The target was a DUF2199 domain-containing protein from Labilithrix.

Target sequence: MAFRCTACDADHEALPDLGMRAPDPYLAVPEDERAARTTFSEDRCTVEDDDGVHYFVRGVLYIPIHGQDEPFGLGVWVSQSRTNYERYERNEDMEPTFGWLVNRIGHYAEDTLLLKTRVHFHGGTSRPTFELEPTAHPLALDQRCGISLARAWEIVHRYLPN

Starting nanobody, numbered sequentially along the chain: QVQLVESGGGLVQAGDSLRLACAASGITSSIKSMGWFRQAPGKEREYIARIYWPFGIPYYADSVKGRYTISRDNAKNTAYLQMNSLKPEDTANYYCAAQTFSSPPGPRYSFDYWGQGTQVTVSS

Backbone model:
């Protein structure tokens, strides 16, 4: 069913996925240092600094949409321990882990960096999913309470042209 | 309970560089991020830069992007602000600030602890 978007004043038929291309620690590495200090793929990233190596995985933070069967999905990055990163790399069965959200999501006035997540691994080619710790942060509230479809499209238009 | 002490301010000429330091003490493991602000006489306090501590992720205000670099030394619990190509309009009192993991969510730059400031004066 088409939806009249208030952000761009156009009709939309389906909500696109929104995703962060890389973890913010990766983006903080100067471009001429990235080959020496980082590894980076679609789903995994490492960053070396003076404290050692840091490990990140990409997954989806789902937010319910009121009146819809399909949630709003945010592709974001979280930290992992070396041990858990390596187990994920080997496609092992994993109990849920913890990770810190390492993207600043710009449509939230309160910054989203270092929000605590519970990380669920699904095996095979499925990306991990993230469940925010139930705090008063607006992103955590949105995940618990859901958002309107209009709000979901408003968010998408801040990151994508019409 | 975090205490912040700034150092490195002084009088310099336009075009010079300065490096400010902010040493943290107390319960430094609680620090989520550290930032720098400045205040010129008769003006409101201006956000300059912030660094998120665990992964060293820096952010800058547009007014200083490309001229200033924020960094941190985890072993010394110290944040640094390297200021290059200084201009007379950079003259201000520079404040260090710290946000902790226990800070409640806020709509803007919310910092719990503040230093006393260090003066930077840039002559033409």
């Amino acid at each position: 069913m088409a939806f009249r978007c208030t952000a761009c004043d156009a009709d939309h038929e389906a909500l696109p996925d929104l995703g962060m291309r890389a973890p913010d620690p990766y983006l903080a590495v100067p471009e001429d240092e990235r080959a020496a200090r980082t590894t980076f793929s679609e789903d995994r990233c490492t960053v070396e600094d003076d404290d050692g190596v840091h490990y990140f995985v990409r997954g989806v933070l789902y937010i319910p949409i009121h009146g819809q069967d399909e949630p709003f999905g945010l592709g974001v990055w979280v930290s992992q321990s070396r041990t858990n990163y390596e187990r994920y790399e080997r496609n092992e069965d994993m109990e849920p882990t913890f990770g810190w959200l390492v993207n600043r999501i710009g449509h939230y006035a309160e910054d989203t960096l270092l929000l605590k997540t519970r990380v669920h691994f699904h095996g095979g080619t499925s990306r991990p999913t993230f469940e925010l710790e139930p705090t008063a942060h607006p992103l955590a509230l949105d995940q618990r309470c859901g958002i309107s479809l209009a709000r979901a499209w408003e968010i998408v238009h801040r990151y994508l042209p019409n | 309970q975090v205490q912040l002490v700034e150092s490195g301010g002084g009088l310099v000429q336009a075009g010079d560089s300065l490096r400010l330091a902010c040493a943290a003490s107390g319960i430094t493991s609680s620090i989520k991020s550290m930032g720098w602000f400045r205040q010129a006489p008769g003006k409101e306090r201006e956000y300059i830069a912030r660094i998120y501590w665990p992964f060293g992720i820096p952010y800058y205000a547009d007014s200083v992007k490309g001229r200033y670099t924020i960094s941190r030394d985890n072993a010394k619990n110290t944040a640094y602000l390297q200021m290059n190509s200084l201009k007379p309009e950079d003259t201000a009192n520079y404040y260090c600030a710290a946000q902790t993991f226990s800070s409640p969510p806020g709509p803007r730059y919310s910092f719990d602890y503040w230093g006393q400031g260090t003066q930077v004066t840039v002559s033409s």

Every structure and outcome here was computed, and none rests on a binding measurement.

## Mutant 1: Phe55Ile

Phe55Ile, in the binder's CDR2, gave a large predicted loss. The phenyl ring had nestled among target Pro25, His54, Phe56, Ser79, Val102 and Leu114, and with isoleucine the nanobody could not be placed reliably. A branched aliphatic side chain probably could not reproduce the fit of a flat ring in this partly aromatic pocket. The starting design remained the template.

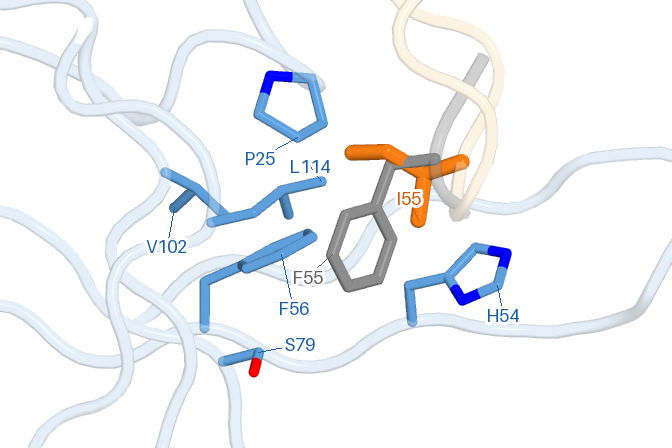
Phe55Ile overlaid on the template's pose near target His54, Phe56, Val102 and Leu114, with the old side chain gray, the new one orange and target residues blue. Only one of the repeated predictions is pictured each time, with dashes for its possible hydrogen bonds; some don't hold up in repeat predictions, and the text doesn't count them.

## Mutant 2: Tyr52Lys and Gly106Arg

With Tyr52Lys in CDR2 and Gly106Arg in CDR3, computed binding fell sharply. Binder Tyr52 had hydrogen-bonded to target Arg104 and Asp111 while lying against Leu113 and Leu114, whereas the glycine only grazed target Glu110. No dependable pose emerged. A lysine near two leucines and an arginine was plausibly unwelcome, but either mutation could have been responsible, and neither was kept.

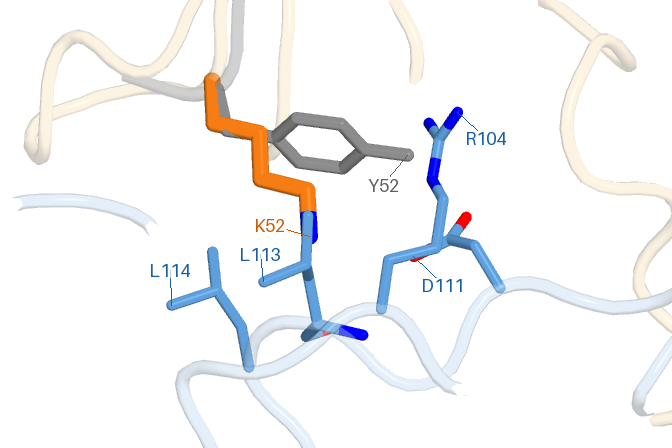
Tyr52Lys superimposed on the template's pose, with target Arg104, Asp111, Leu113 and Leu114.

## Mutant 3: Phe55Ala

Phe55Ala left computed binding essentially unchanged. The nanobody, however, adopted a different pose, with Ala55 out of the pocket and only brushing target Arg144 and Cys145. The tie therefore compared two arrangements and did not show that the ring was dispensable in the original one. The template kept Phe55.

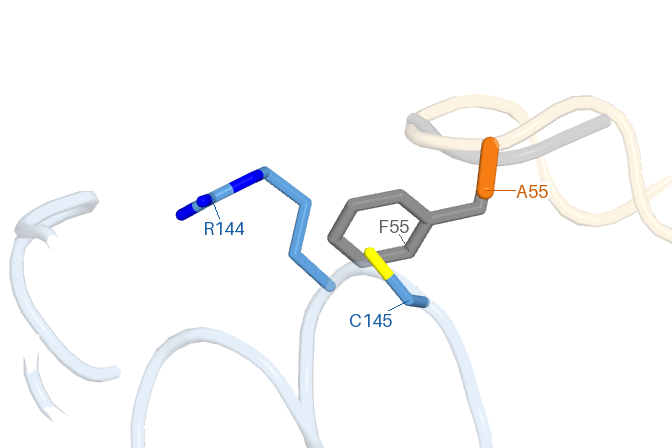
Phe55Ala with the template laid onto the mutant's pose, beside target Arg144 and Cys145.

## Mutant 4: Pro54Lys

The CDR2 mutation Pro54Lys produced a predicted gain. Proline had rested on target Leu114 alone, while lysine kept that contact and also reached target Trp100. The methylenes of a lysine can lie along an indole and leave the charge in solvent, so the extra reach may have been what helped. This mutant became the template.

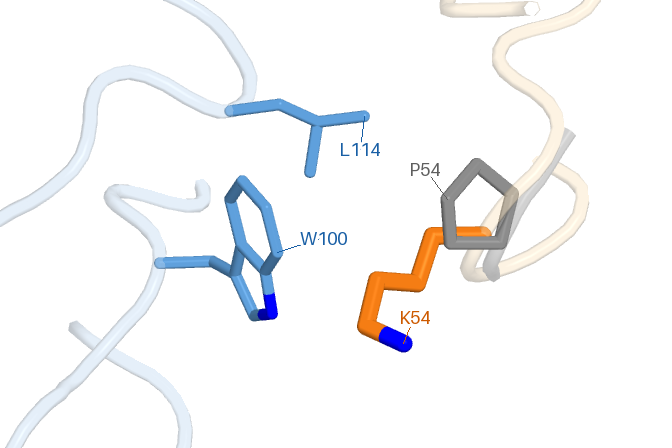
Pro54Lys beside target Trp100 and Leu114.

## Mutant 5: Ile57Phe

After Ile57Phe, also in CDR2, the modelled interface improved. Phenylalanine retained the isoleucine's contacts with Asp24 and Pro25 on a target helix and extended to Leu113 on a target loop. Bridging the two apparently outweighed the loss of contact between binder Lys54 and target Leu114. Phe57 was carried forward.

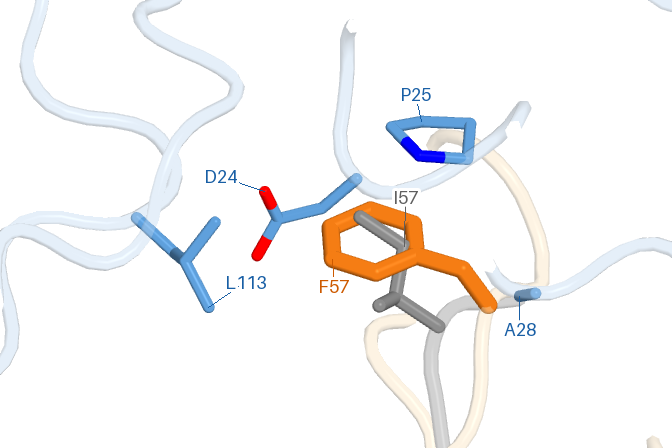
Ile57Phe with target Asp24, Pro25, Ala28 and Leu113.

## Mutant 6: Tyr52Asp

Tyr52Asp sent computed binding steeply down. In the template, the tyrosine hydrogen-bonded to target Asp111 and covered Leu113 and Leu114, but the mutant had no trustworthy pose. Aspartate would have put a negative charge beside another carboxylate and against a greasy surface, a likely double penalty. It was discarded.

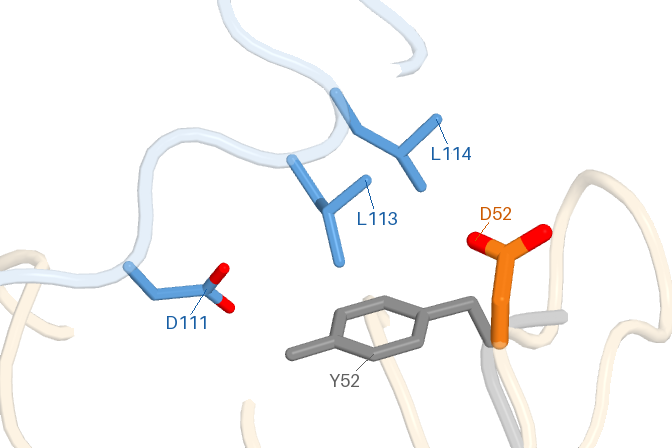
Tyr52Asp laid over the template's pose, near target Asp111, Leu113 and Leu114.

## Mutant 7: Tyr52Val and Arg108Asp

Pairing Tyr52Val in CDR2 with Arg108Asp in CDR3 brought a predicted gain. Binder Arg108 had sat against the like charge of target Arg104, and aspartate turned that encounter into a salt bridge, although it gave up a hydrogen bond to the backbone of target Tyr108 and lay near target Asp111. Of the tyrosine's contacts, Val52 kept only target Leu114.

Elsewhere, binder Lys32 lost a salt bridge to target Asp111, binder Phe55 drew away from target Pro25, and binder Arg50 came close to target Arg104. The charge reversal was a tempting explanation for the net gain, but neither mutation was tested alone. Both entered the template.

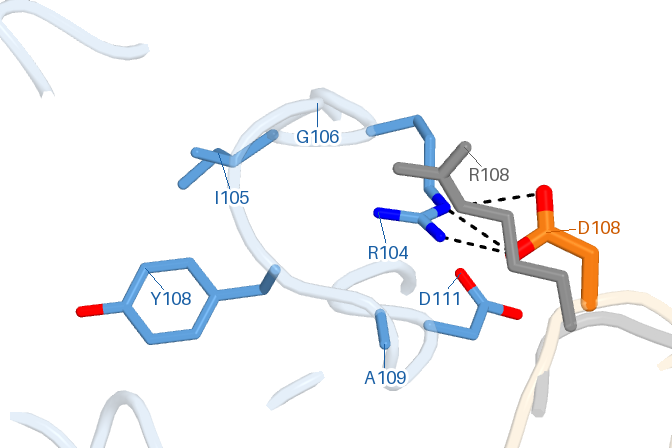
Arg108Asp among target Arg104, Tyr108, Ala109 and Asp111.

## Mutant 8: Val52Leu and Asp108Ser

When Val52Leu was combined with Asp108Ser, the modelled interface deteriorated badly. Leucine added a contact with target Leu113, while serine replaced the salt bridge to target Arg104 with a hydrogen bond. Binder Arg50 also moved clear of that arginine, without rescuing the design. Losing the ion pair may have been costly, though a poor fit of the larger leucine could not be excluded. Val52 and Asp108 stayed.

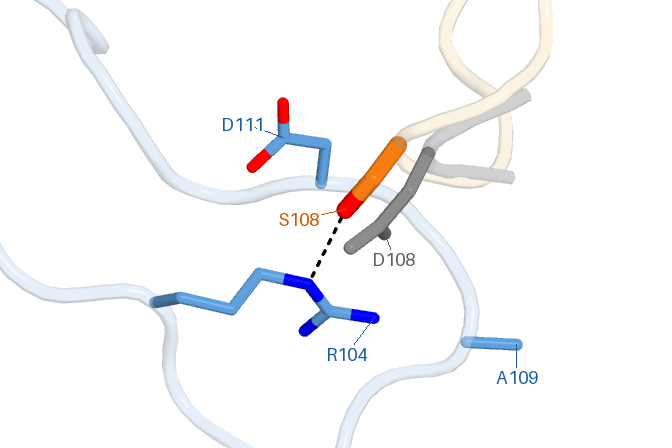
Asp108Ser with target Arg104, Ala109 and Asp111.

## Mutant 9: Phe57His and Pro107Trp

Phe57His in CDR2, together with Pro107Trp in CDR3, caused a heavy predicted loss. Binder Phe57 had spanned target Asp24, Pro25 and Leu113, and Pro107 had merely skimmed target Ala109 and Glu110. The mutant's placement was too uncertain to read contacts from. A more polar ring at 57 or a bulky one in the loop could each have done harm, and both were dropped.

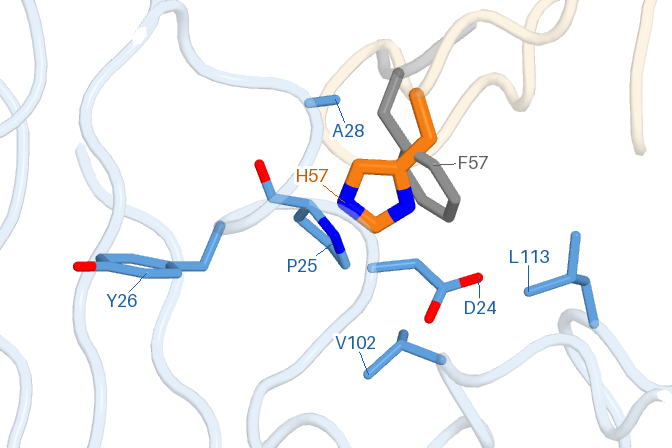
Phe57His overlaid on the template's pose, with target Asp24, Pro25, Val102 and Leu113.

## Mutant 10: Phe55Asp

With Phe55Asp, computed binding went far down. The template's ring contacted target His54, Phe56, Ser79, Trp100, Val102 and Leu114, and the mutant found no convincing pose. Burying a carboxylate in this mostly nonpolar pocket would presumably have stripped away its water with little in return. Phe55 was retained.

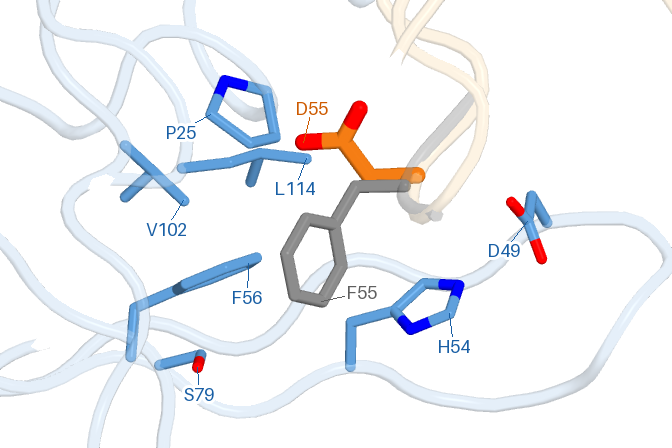
Phe55Asp set onto the template's pose, among target His54, Phe56, Ser79, Val102 and Leu114.

## Mutant 11: Pro107Arg

The CDR3 mutation Pro107Arg led to a large predicted loss. Proline had made only glancing contact with target Ala109 and Glu110, and arginine just brushed Ala109 without pairing with the glutamate. Binder Pro105 came off target Glu110, while binder Lys32 regained its salt bridge to target Asp111. These small shifts did not explain so large an effect, and the proline may have mattered for loop shape. The template was unchanged.

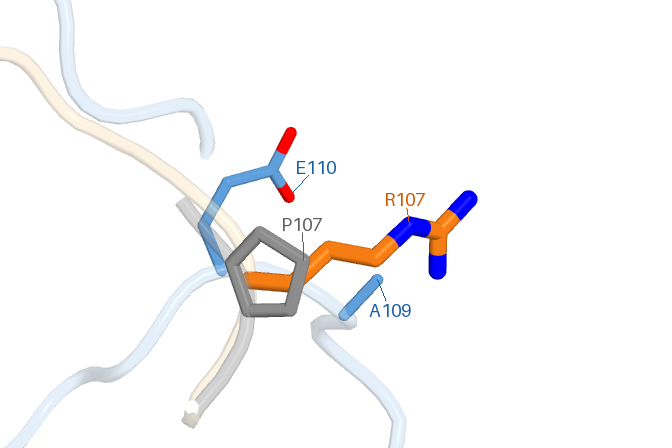
Pro107Arg next to target Ala109 and Glu110.

## Mutant 12: Phe57Tyr and Pro105Ser

Phe57Tyr in CDR2 and Pro105Ser in CDR3 made the modelled interface deteriorate severely. Tyrosine touched the same target residues as phenylalanine, while serine kept target Glu110 but lost His137. That missing contact, a looser loop or a poorly accommodated tyrosine hydroxyl might each have contributed. Neither mutation was adopted.

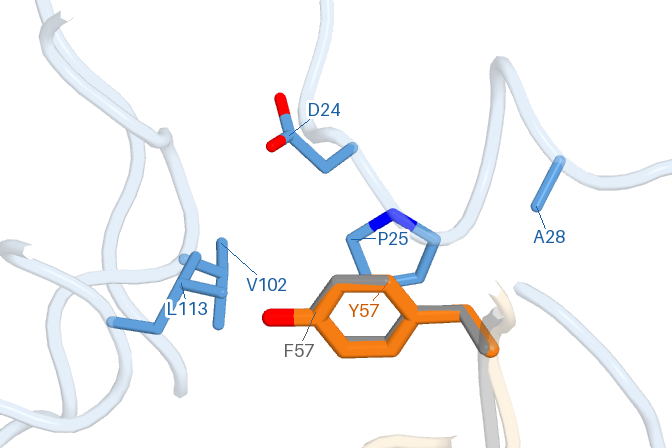
Phe57Tyr with target Asp24, Pro25, Ala28, Val102 and Leu113.

## Mutant 13: Gly106Pro

Gly106Pro, in CDR3, lowered computed binding. The glycine had made a main-chain hydrogen bond with the backbone of target Asp111, whereas proline only grazed that residue and Glu110. Binder Asp108 also stopped packing against target Arg104, although binder Lys32 recovered its salt bridge to target Asp111. Proline has no amide hydrogen and restricts the backbone, either of which could have cost the hydrogen bond. Glycine stayed.

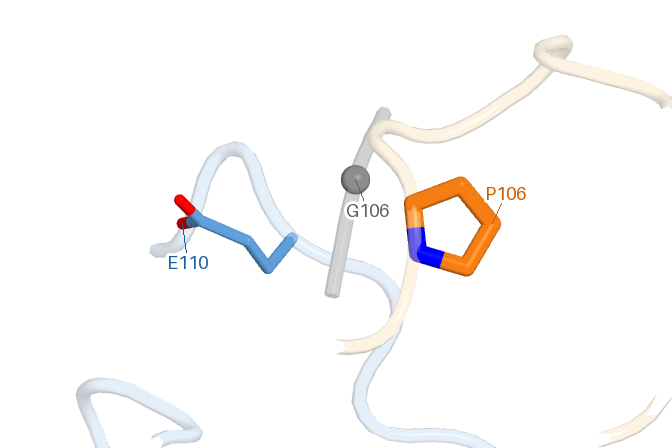
Gly106Pro beside target Glu110.

## Mutant 14: Lys32Tyr

For Lys32Tyr, in CDR1, the predicted loss was large. Lysine had hydrogen-bonded to the backbone of target Leu113 and leaned on Leu114, and with tyrosine no reliable complex was obtained. A rigid, bulky ring probably could not reach that backbone as the slender lysine had. The template kept Lys32.

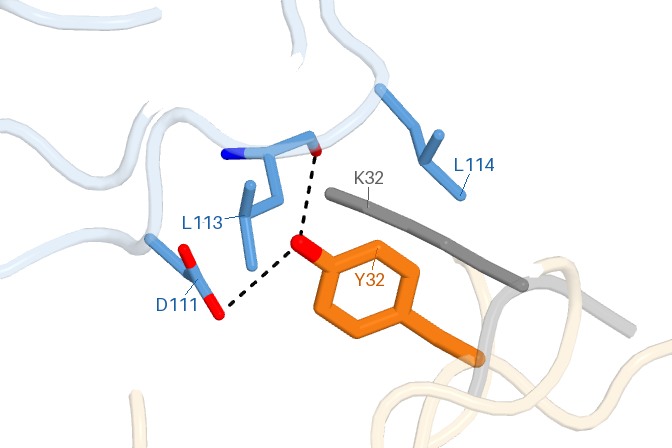
Lys32Tyr with target Asp111, Leu113 and Leu114.

## Mutant 15: Lys54Phe

With Lys54Phe in CDR2, the modelled interface deteriorated. Lysine had lain against target Trp100, but phenylalanine did not stack there and made only a faint contact with target His54. Flexible reach seemed to count for more here than hydrophobicity, and Lys54 remained.

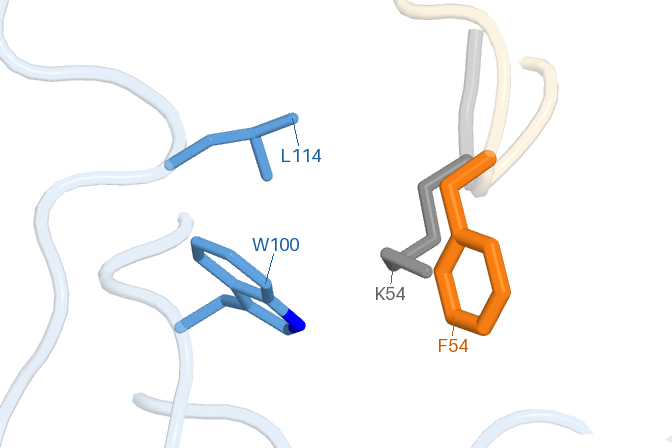
Lys54Phe near target Trp100 and Leu114.

## Mutant 16: Arg50Lys and Gly106Asn

Arg50Lys in CDR2 plus Gly106Asn in CDR3 took computed binding down. Lysine avoided the like charge of target Arg104 but forfeited the arginine's salt bridge to target Asp111, scarcely reaching that residue or Leu113. Binder Asn106 preserved the backbone hydrogen bond to target Asp111, which also gained a salt bridge from binder Lys32 and a contact from Asp108. The shorter side chain at 50 was a plausible cause, though the pairing left this unproven. Neither mutation was kept.

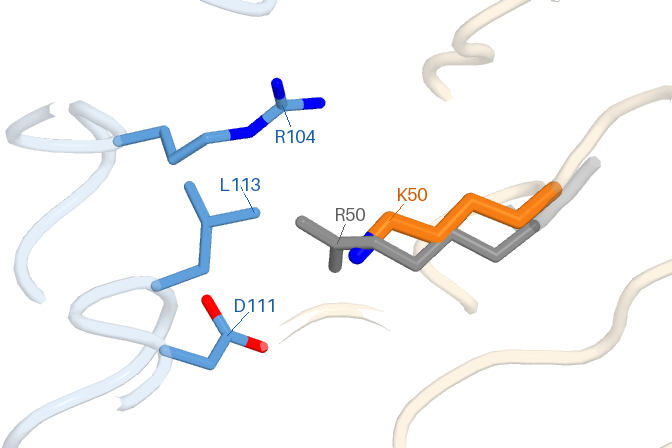
Arg50Lys with target Arg104, Asp111 and Leu113.

## What the predictions favored

The best design was mutant 7, which carried Tyr52Val, Pro54Lys, Ile57Phe and Arg108Asp. It showed a large predicted gain over the start, and its interface was modelled with confidence.

Final sequence: QVQLVESGGGLVQAGDSLRLACAASGITSSIKSMGWFRQAPGKEREYIARIVWKFGFPYYADSVKGRYTISRDNAKNTAYLQMNSLKPEDTANYYCAAQTFSSPPGPDYSFDYWGQGTQVTVSS

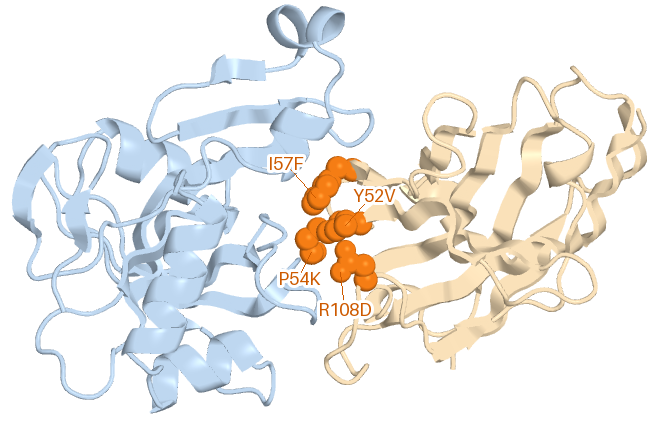
The whole final complex, with the target pale blue, the binder pale orange and the side chains that differ from the start as orange spheres.

The predictions favored a nonpolar core built on CDR2: phenylalanine at binder position 55 for the pocket lined by target Phe56, Val102 and Leu114, and another at 57 to span target Pro25 and Leu113. Around it, they preferred long, flexible lysines at binder positions 54 and 32, reaching target Trp100 and the Leu113 backbone respectively. Valine sufficed at 52, at least alongside Asp108. Binder Tyr59, Arg72, Asn74 and Phe101 also made contacts but were never varied.

At the charged edge, the favored arrangement paired binder Asp108 with target Arg104 and binder Arg50 with target Asp111, while Pro105, Gly106 and Pro107 presented the CDR3 backbone to the same target loop. An extra salt bridge from binder Lys32 was no sign of improvement, since it reappeared in several losing mutants. The predictions argued against charge at 52 or 55, a branched replacement for the ring at 55, aromatic rings at 32 or 54, and changes to the Pro-Gly-Pro stretch, even where it hardly met the target.